The starting design was a 70-residue helical minibinder, modelled with its second and third helices lying against a mostly helical face of the histone-lysine N-methyltransferase SETMAR from Plakobranchus ocellatus. Every structure and binding outcome here came from computation, and none from experiment.

Target sequence, possibly a single domain of the protein: MAPPIAVGSKLEIRADVRFLFAKGTKCSVIYREIVENYGEHAMSMTQVYQWCSWFKDGRTSLQDEPRSGRPNTANDDWNTARVDELFKVDRKVKLKDISLKLDITKTNVYEIVHDKIGCQ

Starting design: PPLPSKEEARRRLERRYGEVFAMHVEDYRDMKGDEREQERYLRNMARDMADAMEMSPGDLFRILKEIAND

Binder residues V20, M23, H24 and D27 on helix 2 gathered around target Y49, joined by Y41 from helix 3. Next to them, binder D48 hydrogen-bonded to the backbone of target M45 and T46. Farther out, binder R15, E19 and D30 formed salt bridges with target D90, K56 and K26, respectively. This served as the working design, on which each substitution was made until a better variant replaced it.

Round 1 tried V20E on helix 2, where the valine rested against target Y49 and Q50. Set against the working design, the variant was predicted to be a much weaker binder. It could not be placed on the target with confidence. Burying a charge in place of a small hydrophobic group was probably too costly.

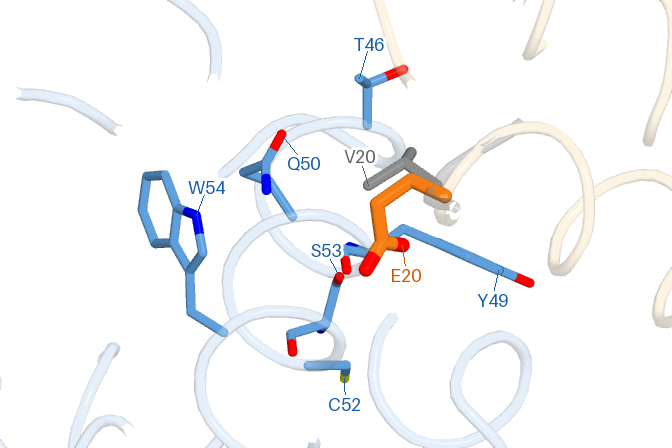
V20E laid onto the earlier design's pose near target Y49, Q50 and S53, with the old side chain in gray, the new one in orange and target residues in blue. Here and below, any dashes link polar atoms that lie close in one sampled model; the text follows the consensus of the predictions, so the two can differ.

Round 2 made R11Q on helix 1, where the arginine had no lasting contact with the target. The substitution was predicted to stabilize the complex, and it entered the working design. The glutamine had no lasting contact either. Elsewhere, binder H24 gained a hydrogen bond to target T46, and binder D48 stopped packing against target M45. These indirect shifts did not clearly explain the gain.

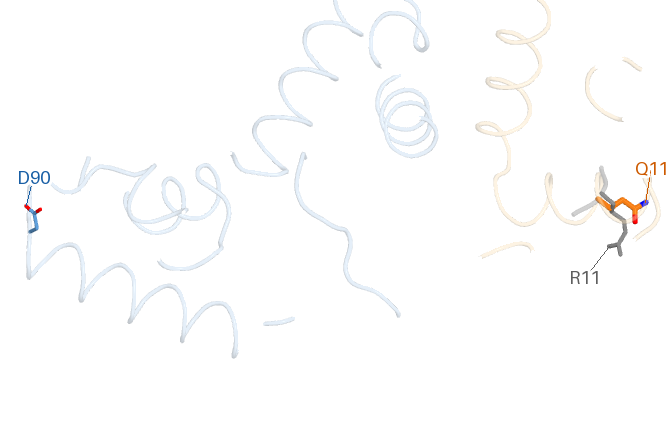
R11Q, shown with target D90.

Round 3 tested E19R on helix 2. The glutamate hydrogen-bonded to target S53 and paired with target K56, but also lay near the negative charge of target D57. The variant showed a computed loss in affinity. Arginine formed a salt bridge with D57 and lay against the positive K56, apparently trading one repulsion for another. Binder D27 gained contact with target S28, while binder H24 lost its bond to target T46 and binder N44 came away from target M45.

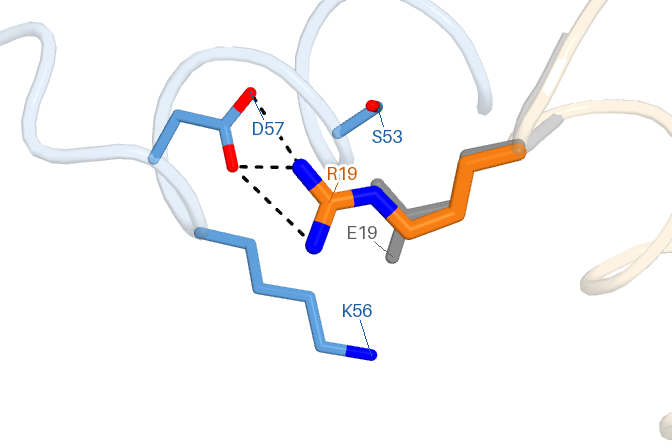
E19R with target S53, K56 and D57, the old binder laid onto the new pose.

Round 4 introduced H24R on helix 2, where the histidine touched target M45 and Y49 and hydrogen-bonded to target T46. This variant was modelled as a far weaker binder than the working design. Arginine kept the same contacts, but binder D48 lost its hydrogen bond to the backbone of target M45. The longer, charged side chain may have disturbed that neighbouring interaction.

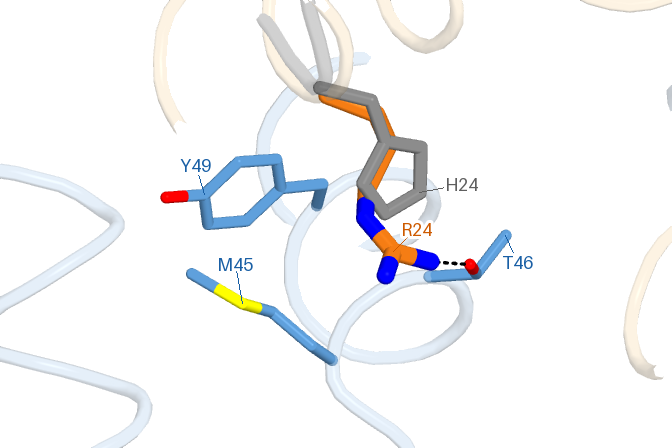
H24R with target M45, T46 and Y49, the old binder laid onto the new pose.

Round 5 turned to helix 3 with N44F, replacing an asparagine that lay against target M45. The predicted outcome was a strongly destabilized complex. No reliable pose emerged, so the ring's contacts were unknown, though it may have been too bulky for the space beside the methionine.

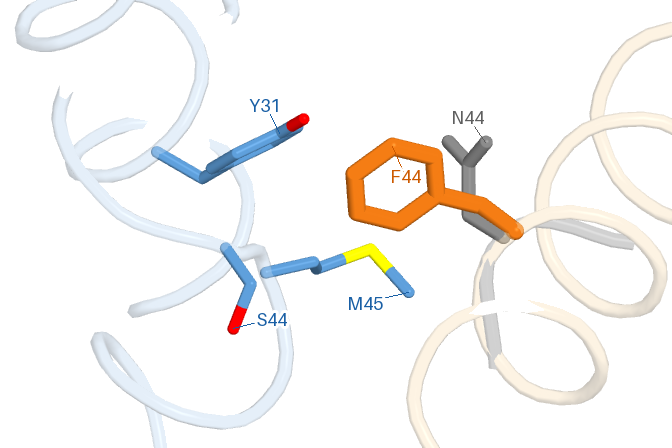
N44F laid onto the earlier design's pose, with target Y31, S44 and M45.

Round 6 tried M49L on helix 3, where the binder's methionine only grazed target T46. A loss in affinity was predicted. Leucine packed more fully against T46, so closer contact did not mean a better design. Its branched shape may have fitted less easily than the flexible methionine, but the contacts did not show why.

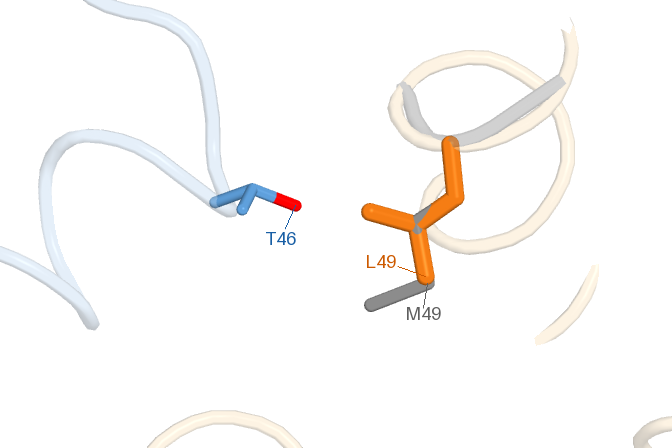
M49L beside target T46, the old binder laid onto the new pose.

Round 7 made M45F on helix 3, changing the binder's own M45, which leaned on the target methionine of the same number. Relative to the working design, the variant was expected to bind much more weakly. Its position on the target was uncertain. As at binder position 44, a rigid ring may have crowded target M45.

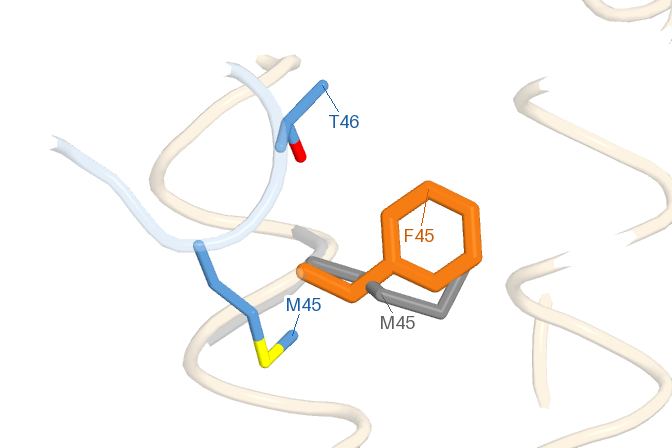
Binder M45F laid onto the earlier design's pose, with target M45 and T46.

Round 8 tested E37A on helix 3, where the glutamate made only glancing contact with target R32. The substitution was computed to destabilize the complex. Alanine had no consistent target contact, and packing was lost between binder M23 and target C52 and between binder Y41 and target Y49. A loose attraction to R32 may have helped to seat the binder.

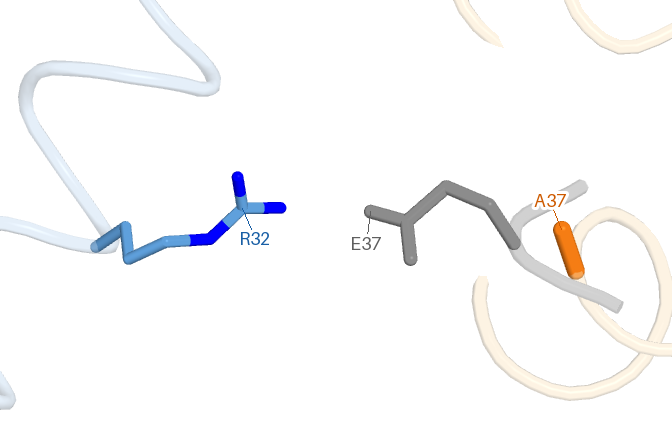
E37A, shown with target R32.

Round 9 introduced Y17H on helix 1, whose tyrosine lay against target T46. The variant showed a large loss in predicted affinity and had no dependable pose. The smaller, more polar histidine perhaps failed to cover T46 or to support the binder's own helix packing.

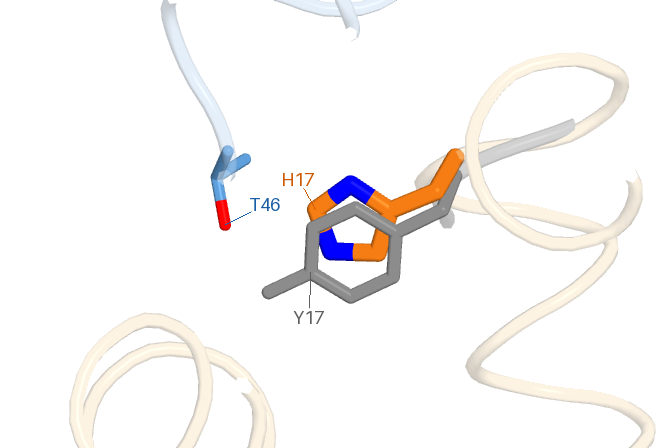
Y17H, shown with target T46.

Round 10 tried Y41F on helix 3. The tyrosine packed against target M45 and Y49 and also hydrogen-bonded to Y49. The variant was predicted to be a much stronger binder, and it became the working design, with R11Q retained. Phenylalanine kept the packing on both residues without the hydrogen bond, while binder H24 let go of target M45 and T46. The hydroxyl may have cost more to strip of water than its bond repaid, or it may have held the ring in a poorer position.

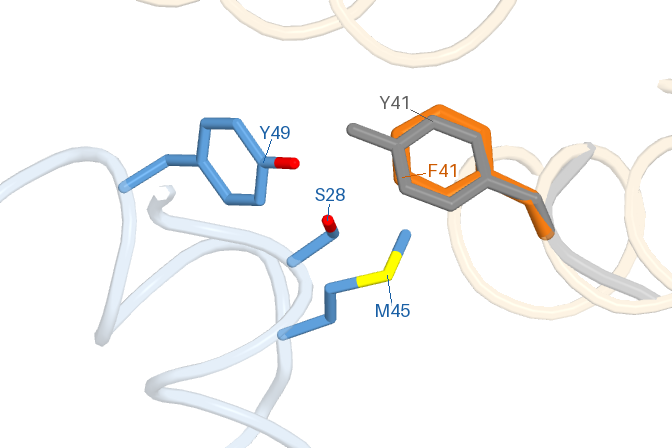
Y41F with target S28, M45 and Y49, the old binder laid onto the new pose.

Round 11 made F41I, replacing the ring that now lay across target M45 and Y49. In the prediction, this greatly destabilized the complex. Isoleucine scarcely reached target M45, and binder D48 lost its bond to that residue's backbone. Binder H24 regained its contacts with target M45 and T46, and binder R40 came near the like charge of target R32. The shorter, branched side chain probably could not fill the ring's space.

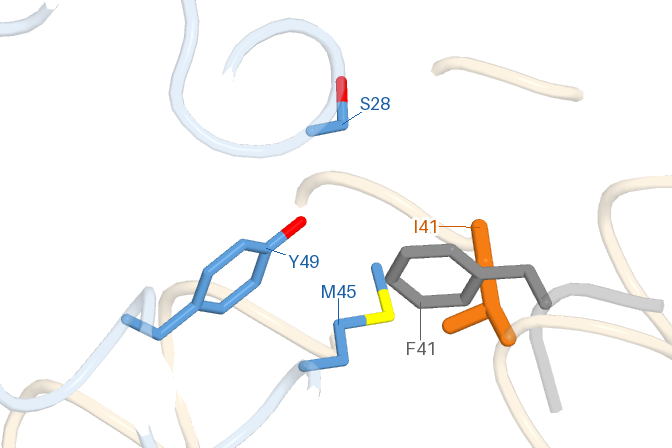
F41I, shown with target S28, M45 and Y49.

Round 12 repeated E19R, now in the presence of F41. The glutamate still bonded to target S53 and paired with target K56, close to target D57. Computed affinity was essentially unchanged, and the substitution was not kept. Arginine hydrogen-bonded to the side chain and backbone of S53 and paired with D57. Binder D27 gained packing against target S28 and binder D30 a salt bridge to target K26, but binder R15 lost its bridge to target D90 and binder D48 its bond to the side chain of target T46. These changes may have cancelled out. The contrast with round 3 suggested that the effect depended on the rest of the interface.

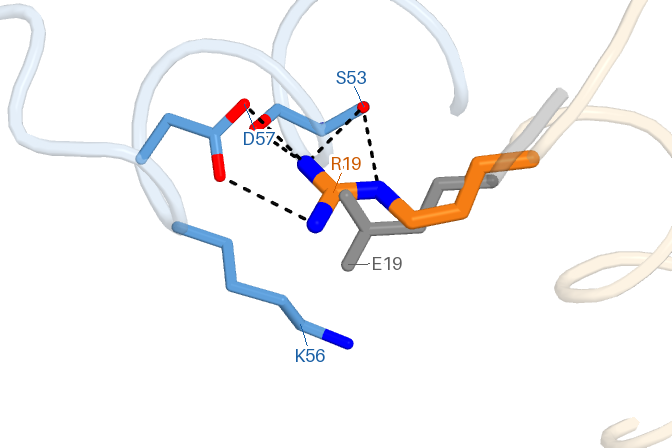
E19R, shown with target S53, K56 and D57.

Round 13 tested R15S on helix 1, where the arginine formed a salt bridge with target D90 and touched target V93. The variant was modelled as about equivalent to the working design, which stayed as it was. Serine made no lasting target contact, and binder E19 stopped packing against target K56. The arginine's bridge apparently added little, as is common for ion pairs exposed to water.

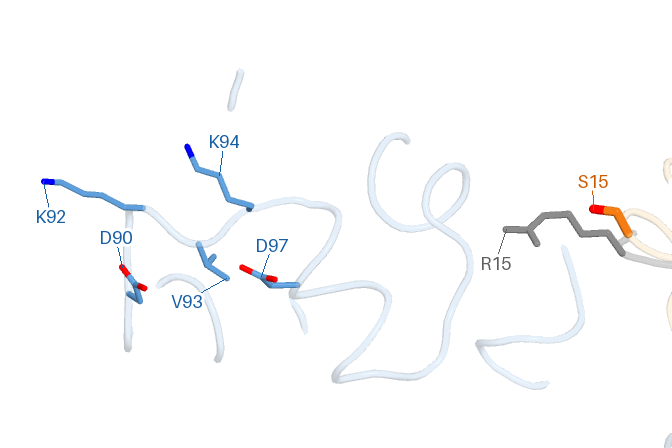
R15S, shown with target D90, V93 and their neighbours.

Round 14 introduced D27H on helix 2. The aspartate hydrogen-bonded to the backbone of target S28 and to target Y49, against which it also packed. The expected result was a sharply destabilized complex, and no trustworthy pose was found. A compact carboxylate accepts hydrogen bonds well from backbone amides and hydroxyls, and the bulkier histidine probably could not link the two partners in the same way.

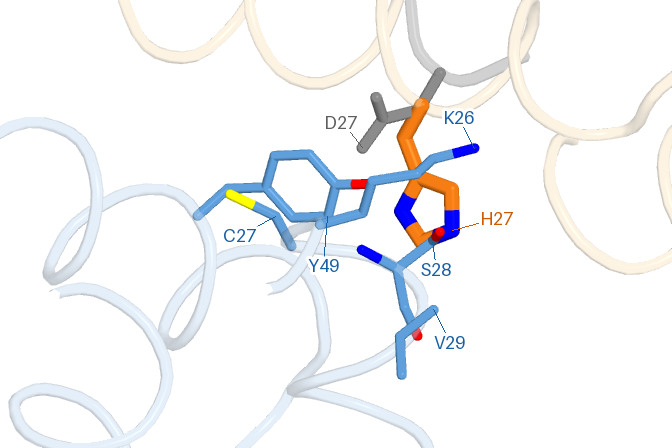
D27H laid onto the earlier design's pose, near target K26, S28 and Y49.

Round 15 tried R15E, reversing the charge of the arginine that contacted target D90 and V93. There was no real change in predicted affinity, and the working design kept R15. Glutamate found no steady partner on the target. Together with the serine result, this suggested that the position contributed little to binding.

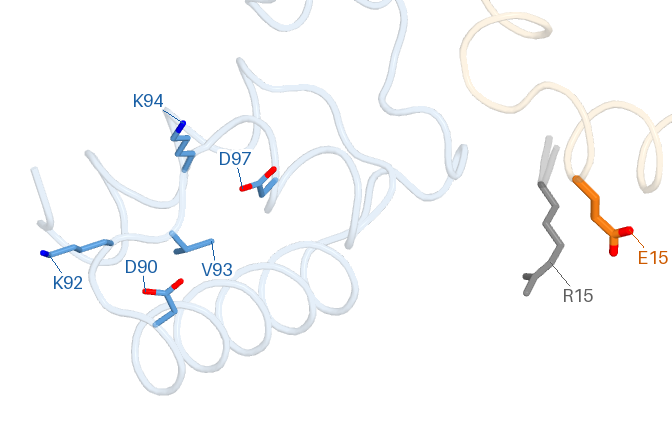
R15E, shown with target D90, V93 and their neighbours.

Round 16 made H24I on helix 2, where the histidine by then touched only target Y49. The variant was predicted to bind more weakly than the working design. Isoleucine also packed against Y49, and binder R15 lost its salt bridge to target D90, an unlikely cause given rounds 13 and 15. Histidine's compact, flat ring may have suited the site better than isoleucine or arginine, though the contacts left this open.

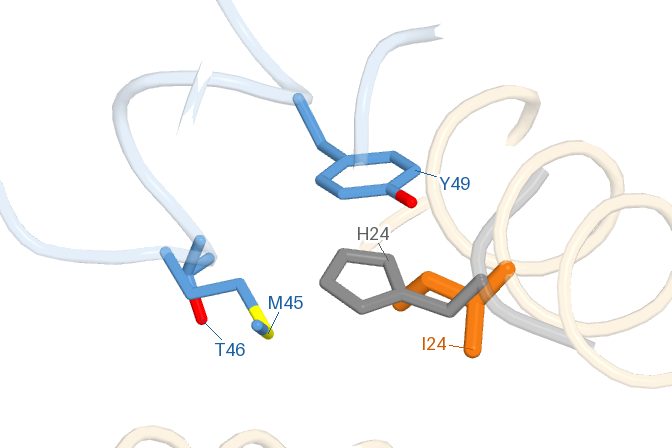
H24I, shown with target M45, T46 and Y49.

Round 17 tested F41V, again replacing the ring against target M45 and Y49. The substitution was computed to destabilize the complex severely. Valine had no stable contact with the target. Binder H24 picked up contact with target M45, but binder D48 lost its bond to that residue's backbone, and binder R15 its bridge to target D90. As with isoleucine, hydrophobicity seemed insufficient without the ring's reach.

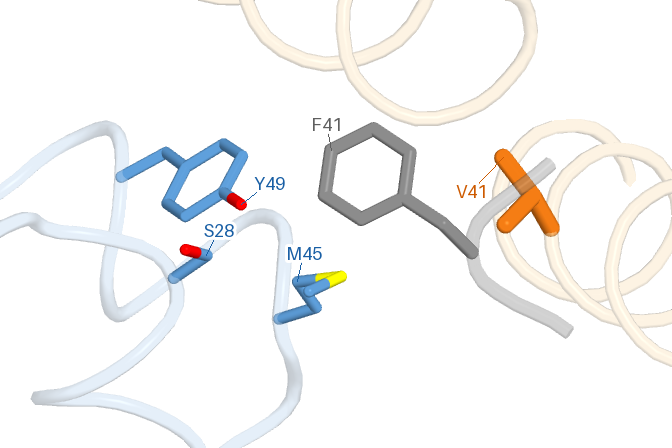
F41V, shown with target S28, M45 and Y49.

The best design overall was R11Q/Y41F, which had a confidently modelled interface and was predicted to bind far better than the starting design.

Final sequence: PPLPSKEEARQRLERRYGEVFAMHVEDYRDMKGDEREQERFLRNMARDMADAMEMSPGDLFRILKEIAND

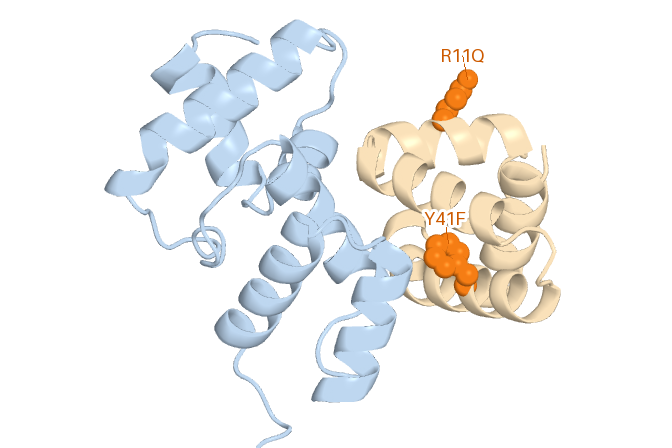
The whole final complex, with the target in pale blue, the binder in pale orange and the side chains changed by R11Q/Y41F as orange spheres.

Taken together, the predictions favored a binder fitted closely around target M45, T46 and Y49. At binder position 41 they preferred an aromatic ring without a hydroxyl. Around it they favored a small hydrophobic valine at 20, histidine at 24, tyrosine at 17 and a hydrogen-bonding aspartate at 27. On helix 3, binder E37, N44, M45 and M49 each did better than the one alternative tried. Binder M23 and D48 were never varied, but every posed variant that lost the D48 bond to the backbone of target M45 fared much worse. Glutamine was preferred to arginine at binder position 11 for unclear reasons, position 15 tolerated both removal and reversal of its charge, and arginine at 19 was neutral at best. The changes to avoid in the binder, according to the predictions, were a negative charge at 20, arginine or isoleucine at 24, histidine at 17 or 27, bulky rings at 44 or 45, and short branched side chains at 41.